# Shaping a nanobody against a RelE/StbE toxin

A surface that mixes oily and charged side chains asks two things of a binder: to cover the hydrophobic parts, and to offer partners to any polar groups it cuts off from water. Here that surface is formed by helices and strands of the mRNA interferase RelE/StbE from Fodinibius, and the binder is a nanobody. All structures and effects on binding described here come from computer predictions, not measurements.

Target sequence: MPRSYNVVFSKRARRDIKKMDPDAQAQIIEAAEALAENPRPQSSKPMRGEYKGFWRERTGNYRIIYEIQDQKLVVFVIRAGHRKDIYT

Starting nanobody: QVQLVESVGGLVQPGDSLRLSCAASGPTSSIKNYAWFRQVPGKEREFVSHIMWNGITEYADSVEGRFTISRDSAKRTVYLQMNTLAPEDTAAYYCAAAVRAAPLFDEPKSYDSWGQGTLVTVSS

Predicted structure:
């Protein structure tokens, strides 16, 4: 059976999400929930450079940057936000 | 349908310890996250602690090192061990549960089920 992951938001990711409007928060949370069932969806891709080892999920104009910890069954989200703001 | 019932709280002195329990009933196998929140009258509910089904825990800065969350799956019970209690810990303590895997664990709206609350008073 497919294993379900837990999603953990870093302190920075929680701050990122909380400053967004409610619709954006809901959209990001729903995308993060989907990562619990499939941490490597087609909409996500591995990152390179200084974010090597992290993944980026896309949902509309929003992005989620996260790590997949397969042995712990954890998706660890380090950043979330609008695509134009996520790397600042 | 998940029901959560907190143990009786109490009146204690500064420096004392108290252990709260939260008994879960109903379809508890679907629960992925448990938390404790507390509330002082006139203020919003404040995050205290969170535990995931895989055992990962989180704590509010104000209680880290003094409080410990734990669970016993066989008893369907979550505990909050509160050590070195101070008057500022006086509050109604609430147990909460979520079936979703991605709660913003420090936000009350992330939780689907709530206990009725139990009062803890630390005398000044």
């Amino acid at each position: 059976m497919p294993r379900s992951y837990n999603v953990v938001f870093s302190k920075r990711a929680r701050r990122d999400i909380k400053k967004m409007d409610p619709d954006a928060q809901a959209q990001i949370i729903e995308a993060a929930e989907a990562l619990a069932e499939n941490p490597r969806p087609q909409s996500s891709k591995p990152m390179r450079g200084e974010y090597k080892g992290f993944w980026r999920e896309r949902t509309g104009n929003y992005r989620i940057i996260y790590e997949i910890q397969d042995q712990k069954l954890v998706v660890f989200v380090i950043r979330a936000g609008h695509r134009k703001d996520i790397y600042t | 349908q998940v029901q959560l019932v907190e143990s009786v709280g109490g009146l204690v002195q500064p420096g004392d310890s108290l252990r709260l329990s939260c008994a879960a009933s109903g379809p508890t196998s679907s629960i992925k996250n448990y938390a404790w929140f507390r509330q002082v009258p006139g203020k919003e509910r404040e995050f205290v602690s969170h535990i995931m089904w895989n055992g990962i825990t989180e704590y509010a800065d104000s209680v880290e090192g003094r409080f410990t969350i734990s669970r016993d799956s066989a008893k369907r019970t979550v505990y909050l061990q509160m050590n070195t209690l101070a008057p500022e810990d006086t509050a109604a303590y609430y147990c909460a549960a979520a079936v979703r895997a991605a709660p913003l664990f420090d936000e009350p709206k992330s939780y689907d089920s709530w206990g009725q609350g139990t009062l803890v008073t630390v005398s000044s």

Numbering runs sequentially along each chain rather than following an antibody scheme. Target residues are marked as such, and all others belong to the nanobody. At the outset, its CDR3 loop lies mostly against the target's helices and its CDR2 loop against the strands. Each step mutates the working design, the best so far, and is compared with it.

## 1. How does p.Asp106Met fare?

It ranks far worse. Asp106, in CDR3, lies against target Arg14 and forms salt bridges with it and target Lys18. With methionine, the complex cannot be modelled reliably. A neutral side chain offers these positive groups no countercharge, which probably explains the loss.

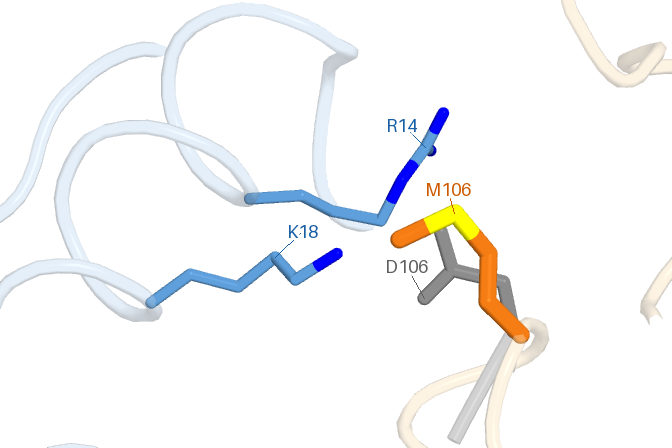
The p.Asp106Met mutation near target Arg14 and Lys18, with the old side chain gray, the new one orange and target residues blue. Here and below, any dashes link polar atoms that lie close in one sampled model; the text counts only contacts that most of the models share.

## 2. What comes of p.Lys32Phe/p.Phe105Trp?

The pair brings a large predicted loss. Lys32, in CDR1, only grazes target Asn6, while Phe105, in CDR3, rests against target Arg14. The variant has no dependable binding arrangement, so neither the lost charge nor the larger ring can be singled out.

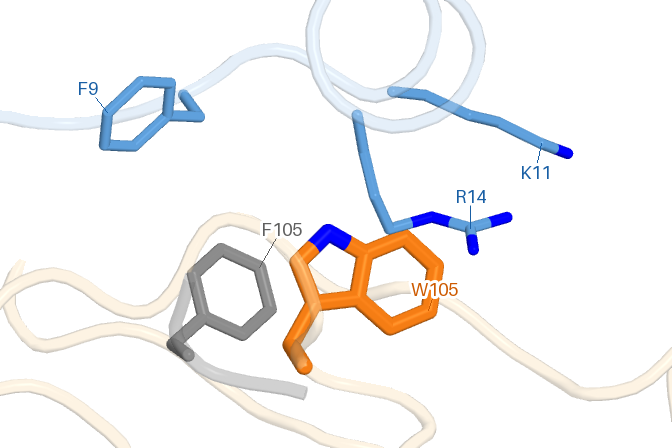
The p.Phe105Trp mutation with target Phe9, Lys11 and Arg14.

## 3. What happens with p.Leu104Val?

The variant is predicted to bind far worse. Leu104, in CDR3, nestles among target Phe9, Arg14, Ile17 and Ile29, a largely hydrophobic patch. With valine, the nanobody's placement becomes uncertain. Valine is also oily, but it is shorter and branches nearer the backbone, so it may fit poorly.

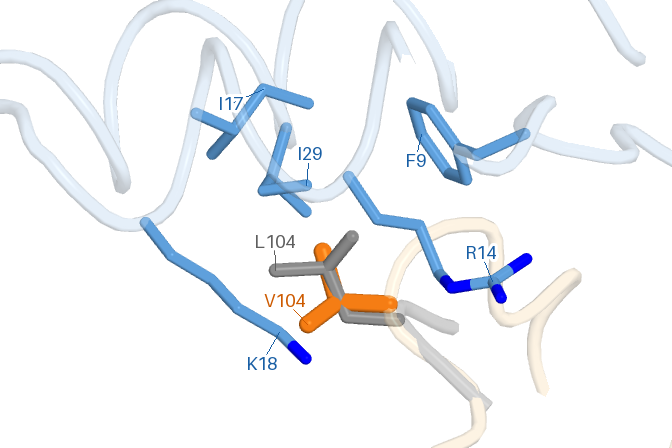
The p.Leu104Val variant laid onto the earlier design's pose, with target Phe9, Arg14, Ile17, Lys18 and Ile29.

## 4. How does p.Leu104Ala compare?

It underperforms badly in silico, again without a reliable complex. Alanine leaves only a methyl group where leucine reached target Phe9, Ile17 and Ile29. Together with valine, this suggests that the patch needs a side chain of the proper size and shape.

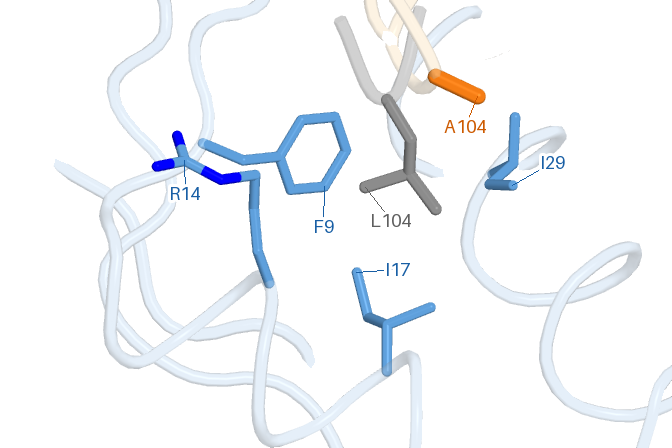
The p.Leu104Ala mutation with target Phe9, Arg14, Ile17 and Ile29.

## 5. What does p.Arg100Lys/p.Pro103Tyr do?

These CDR3 mutations leave the ranking about the same, and the working design stays. Arg100's salt bridge with target Glu33 gives way to a faint lysine contact, and Tyr103 only brushes target Phe9, as proline did. Asp106 also loses its bridge to target Arg14, so neither bridge seems indispensable.

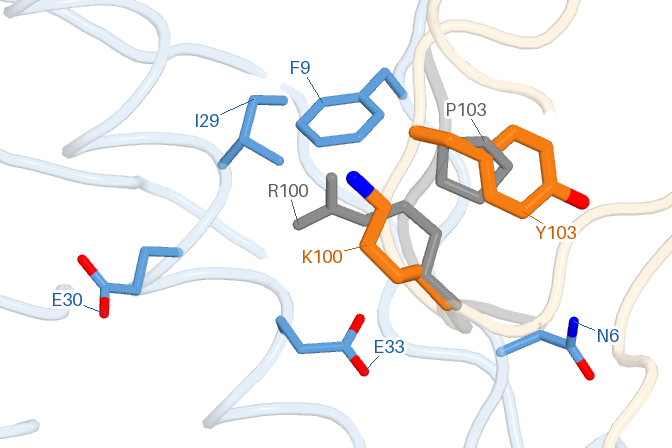
The p.Arg100Lys/p.Pro103Tyr mutations with target Phe9, Ile29, Glu30 and Glu33.

## 6. What is the effect of p.Ala101His?

Predicted binding hardly changes, and the mutation is not kept. Ala101, in CDR3, hydrogen-bonds through its backbone to target Glu33 and the backbone of target Val7. Histidine keeps the Glu33 bond, adds a side-chain bond to it and lies against target Ser4 and Ala36. The Val7 bond disappears, perhaps offsetting those additions.

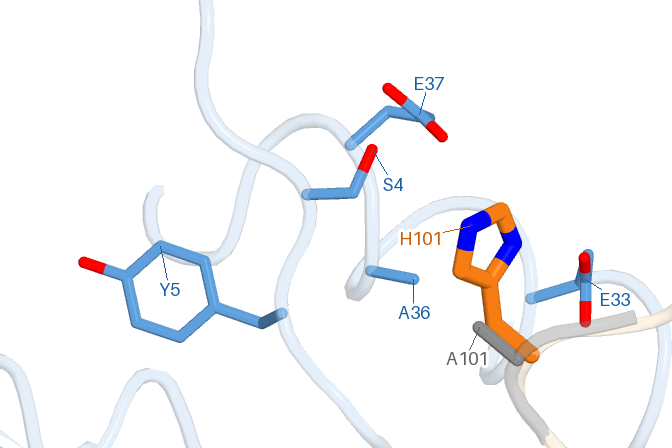
The p.Ala101His mutation with target Ser4, Glu33, Ala36 and Glu37.

## 7. Where does p.Ile56Val/p.Ala102Asp rank?

It ranks about level and is not adopted. Ile56, in CDR2, only skims target Val74, and valine loses even that. Ala102, in CDR3, sits among target Val7, Phe9, Ala32 and Glu33, with a backbone hydrogen bond to Glu33. Aspartate, plausibly unwelcome beside oily groups and another acid, merely grazes target Ile29.

The nanobody shifts: Met52 leaves target Asn6 and Val8, and framework Asp61 loses its salt bridge with target Lys11. Meanwhile Lys32 bonds to target Asn6, and Pro103 settles against target Phe9 and Ile17, which may compensate.

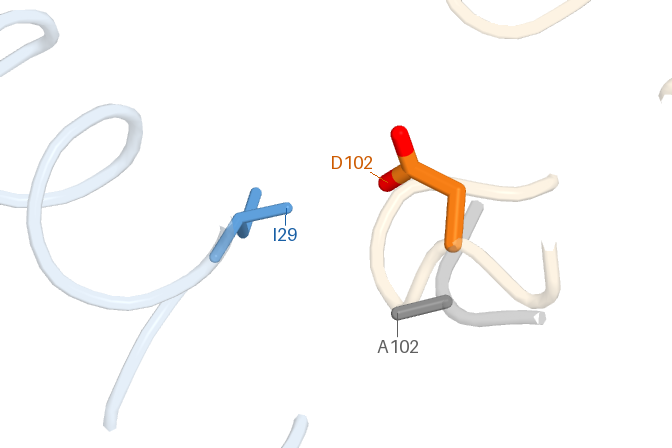
The p.Ala102Asp mutation near target Ile29, with the old binder laid onto the new pose.

## 8. How does p.Ala102Ser/p.Leu104Phe perform?

It is predicted to bind worse. Both original CDR3 residues touch target Phe9 and its hydrophobic neighbors, whereas the variant cannot be placed with confidence. Serine adds polarity and phenylalanine adds bulk, and either could disturb the fit.

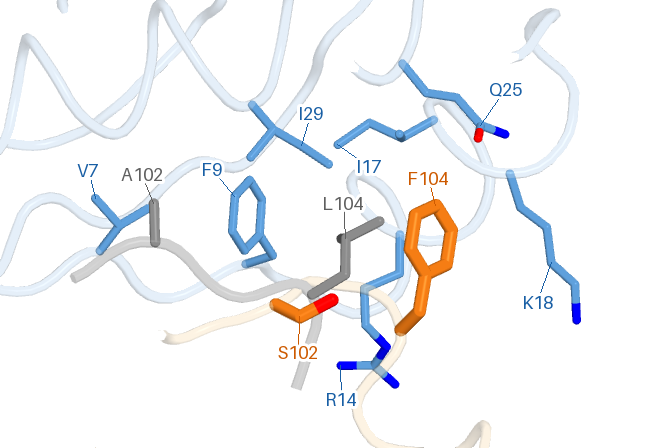
The p.Ala102Ser/p.Leu104Phe mutations with target Val7, Phe9, Ile17 and Ile29.

## 9. What follows from p.Ile56Tyr/p.Glu58Leu?

This CDR2 pair brings no clear predicted gain or loss and is set aside. Tyr56 covers target Val8 and Val74, going beyond isoleucine's light touch, while Leu58 stays as marginal to target Val8 as glutamate was. Ala101 and Ala102 lose their backbone hydrogen bonds to target Glu33, possibly cancelling any benefit.

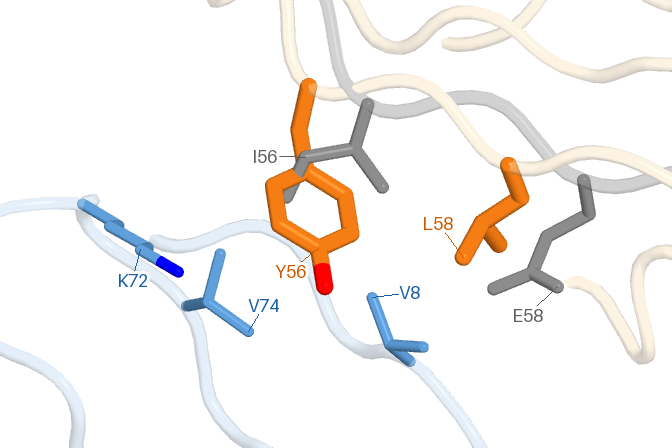
The p.Ile56Tyr/p.Glu58Leu mutations with target Val8, Lys72 and Val74.

## 10. How does p.Met52Tyr fare?

It ranks better and becomes the working design. Like methionine, this CDR2 tyrosine lies against target Asn6 and Val8, but it also hydrogen-bonds to the backbone of target Val7. Neighboring Trp53 gains contact with target Ser4. A ring tipped with a hydroxyl seems suited to a strand offering both oily surface and polar backbone.

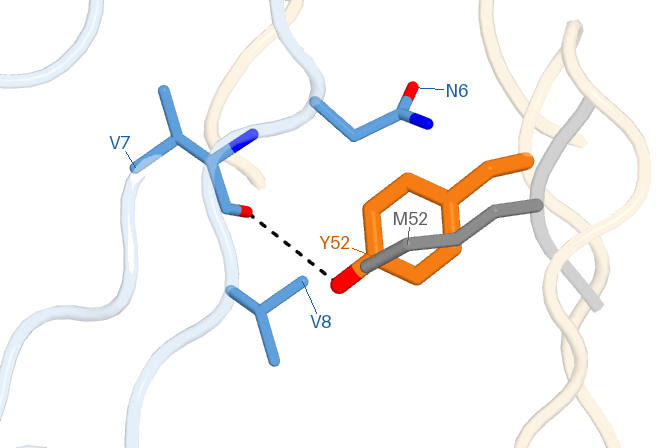
The p.Met52Tyr mutation with target Asn6, Val7 and Val8.

## 11. What happens with p.Lys32Phe/p.Arg100Tyr?

The variant ranks far worse, and no trustworthy complex emerges. In the working design, Lys32 only brushes target Ser4 and Glu37, and Arg100 target Ile29 and Glu33. Removing positive charges near these glutamates may be costly. Phe32 also featured in the predicted loss at step 2, but is not tested alone.

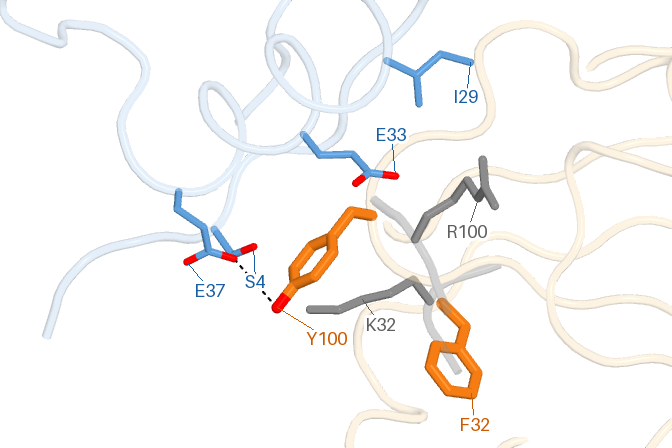
The p.Lys32Phe/p.Arg100Tyr mutations with target Ser4, Ile29, Glu33 and Glu37.

## 12. What does p.Val99Lys/p.Lys109His do?

The pair performs about the same in silico and is not carried forward. Neither residue at CDR3 position 99 engages the target consistently. Lys109's hydrogen bond to target Gln25 fades to a slight touch with histidine, suggesting that this bond contributes little.

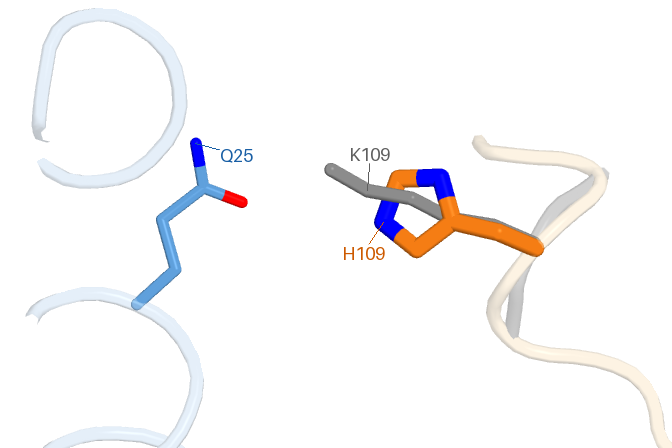
The p.Lys109His mutation beside target Gln25.

## 13. What comes of p.Trp53Ser/p.Ala101Asn?

The result is a predicted gain, and both mutations are kept. In CDR2, tryptophan's contact with target Ser4 and Asn6 gives way to a serine hydrogen bond with Asn6. Asn101 retains the backbone bond to target Glu33, adds a side-chain bond to it and touches target Ala36. It also restores the backbone bond to target Val7, which His101 lacked. Compact polar groups appear to suit these spots, though the credit cannot be divided.

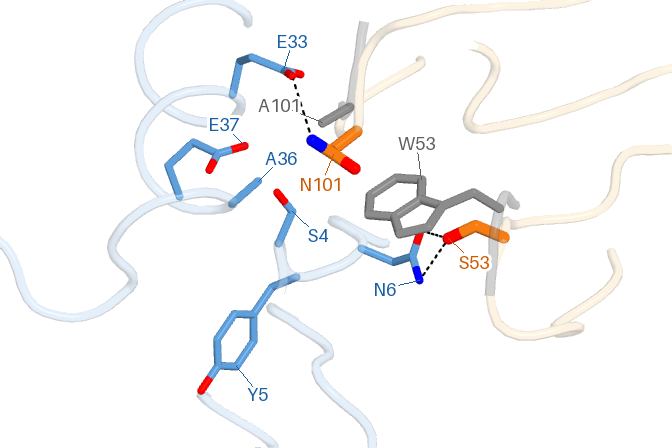
The p.Trp53Ser/p.Ala101Asn mutations with target Ser4, Asn6, Glu33 and Ala36.

## 14. What is the effect of p.Ala98Ser?

It outperforms the working design in silico and replaces it. Neither alanine nor serine at this CDR3 position makes lasting contact with the target, so direct contacts do not explain the result. Tyr52 regains its bond to the backbone of target Val7, which had lapsed, hinting at an indirect effect on loop positioning.

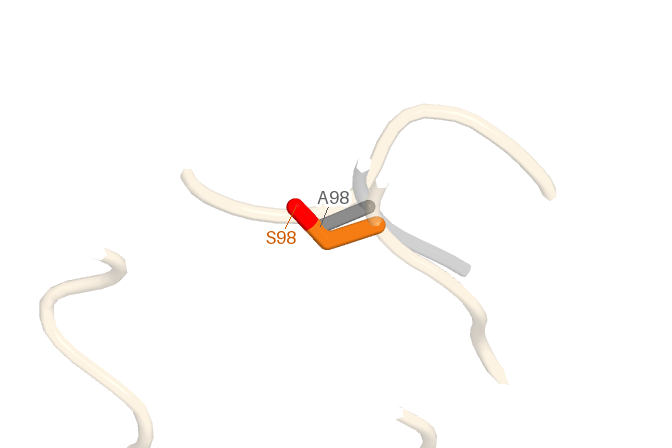
The p.Ala98Ser mutation, with no target residue close enough to be drawn.

## 15. How does p.Ser53Asp compare?

The ranking barely moves, so serine stays. Aspartate also hydrogen-bonds to target Asn6, and Asp61 regains its salt bridge with target Lys11 without evident benefit. Either small polar residue seems able to partner the target's amide.

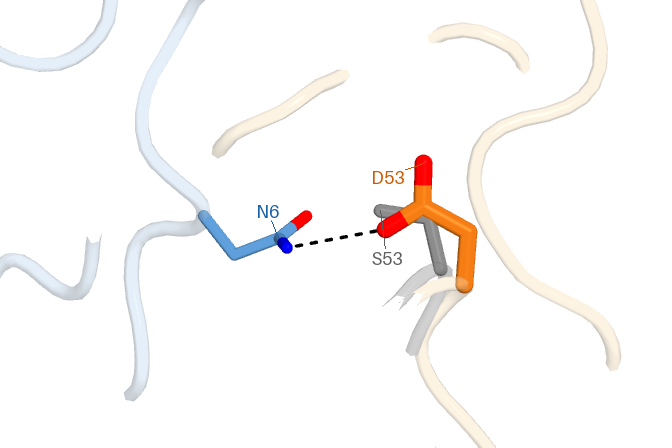
The p.Ser53Asp mutation beside target Asn6.

## 16. Where does p.Tyr52His/p.Ser53Tyr rank?

It ranks far worse. His52 still touches target Val8, but loses the contact with target Asn6 and the bond to target Val7. Tyr53 only grazes Asn6, where serine formed a hydrogen bond. Asn54 picks up a bond to that target residue and Asp61 bridges to target Lys11, apparently too little to offset the looser grip on the strand.

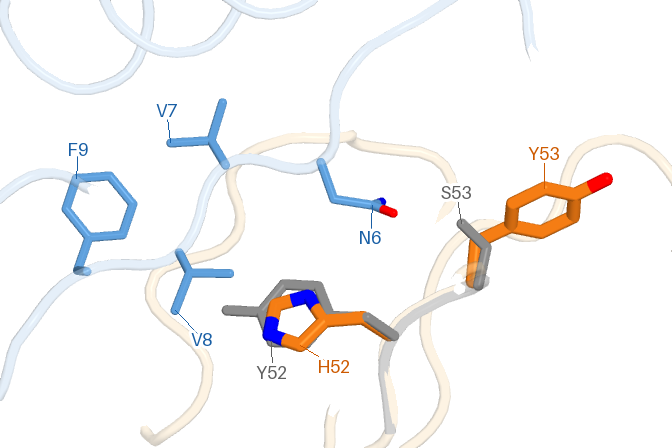
The p.Tyr52His/p.Ser53Tyr mutations with target Asn6, Val7, Val8 and Phe9.

## 17. How does p.Pro103Val/p.Ser110His perform?

This CDR3 pair is predicted to bind better and joins the working design. Pro103 skims target Val7 and Phe9, and valine skims only Phe9. His110 rests against target Ile29, where serine had no regular contact, and Asn54 gains contact with target Asn6.

Tyr52 and Asn101 lose their bonds to target Val7, and Asp106 its bridge to target Arg14. Covering Ile29 may outweigh these losses, but replacing the rigid proline could also matter.

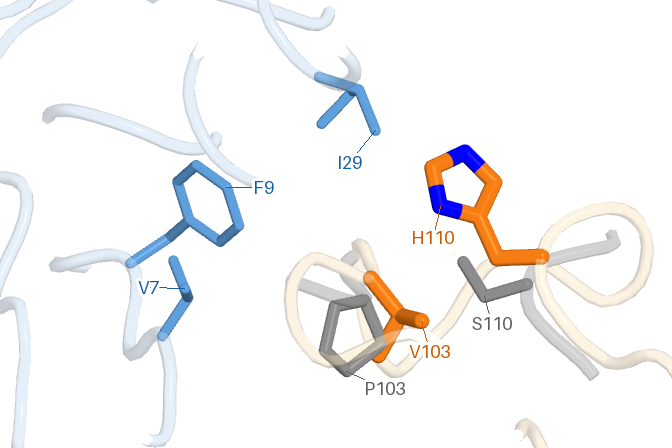
The p.Pro103Val/p.Ser110His mutations with target Val7, Phe9 and Ile29.

## 18. What happens with p.Leu104Phe?

It causes a large predicted loss. Leu104 now sits among target Phe9, Ile17, Lys18 and Ile29, and with phenylalanine the complex becomes uncertain. Tested without its partner from step 8, the ring is unfavorable by itself, probably because the space suits leucine's shape better than a broad, flat group.

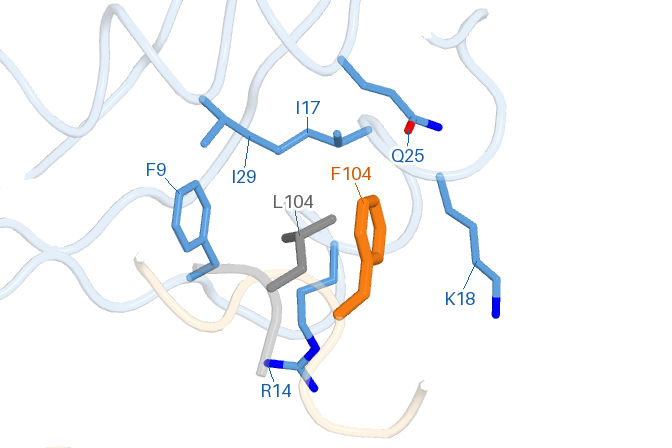
The p.Leu104Phe mutation with target Phe9, Ile17, Lys18 and Ile29.

## 19. What does p.Ser53Ala/p.Leu104Glu do?

The pair underperforms heavily in silico. Ala53 cannot make serine's hydrogen bond to target Asn6. Glu104 touches target Ile17 and forms a salt bridge with target Lys18, but abandons target Phe9 and Ile29. Arg100 gains a bridge to target Glu30. The new charge pairs seem poor substitutes for what is lost, though neither mutation is isolated.

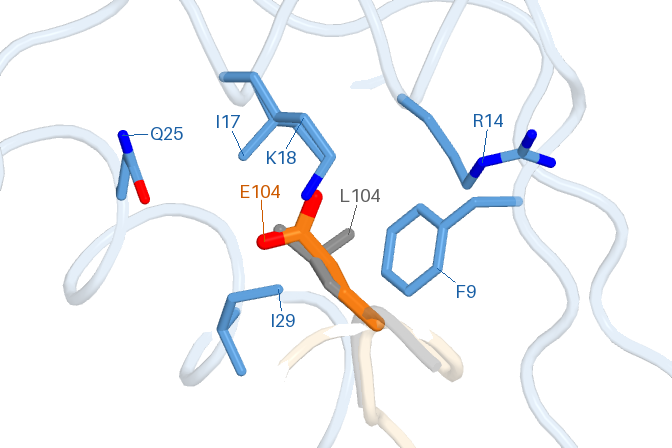
The p.Leu104Glu mutation with target Phe9, Ile17, Lys18 and Ile29.

## The resulting design

The best design overall comes from step 17 and carries p.Met52Tyr/p.Trp53Ser/p.Ala98Ser/p.Ala101Asn/p.Pro103Val/p.Ser110His. It ranks far better than the start, and its interface is predicted with confidence.

Final nanobody: QVQLVESVGGLVQPGDSLRLSCAASGPTSSIKNYAWFRQVPGKEREFVSHIYSNGITEYADSVEGRFTISRDSAKRTVYLQMNTLAPEDTAAYYCAASVRNAVLFDEPKHYDSWGQGTLVTVSS

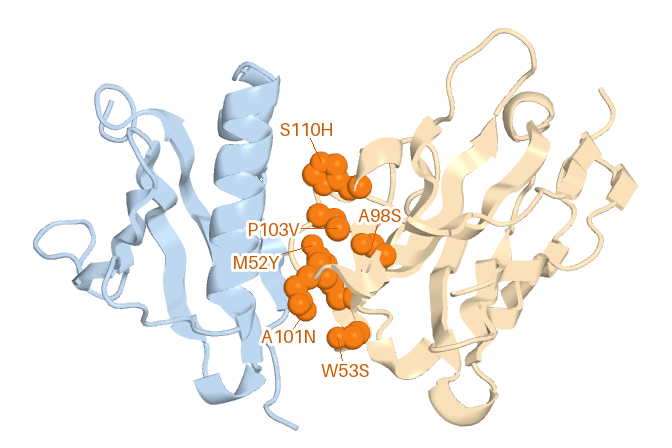
The whole final complex, with the target pale blue, the nanobody pale orange and side chains that differ from the start as orange spheres.

## What this target wants

The predictions favor a close hydrophobic fit around target Phe9, Ile17 and Ile29. Leu104 supplies it, with small Ala102 tucked against target Val7, Phe9 and Ala32. Around this core they favor an acid at 106 facing target Lys18, and designs with Phe105 against target Arg14, Asn101 bonding to target Glu33 and His110 covering target Ile29.

Along the strand, they favor Tyr52 over target Asn6 and Val8, and a small hydrogen-bonding residue, serine or aspartate, at 53. Ser98 is favored too, apparently indirectly, while the individual contributions of Ser53, Asn101, Val103 and His110 remain unresolved.

The predictions argue against shrinking, enlarging or charging Leu104, and against replacing Asp106 with an oily residue. With less certainty, they discourage phenylalanine in place of Lys32, which finally hydrogen-bonds to target Ser4. Extra salt bridges elsewhere bring no clear predicted gain, so the models favor preserving the hydrophobic fit first.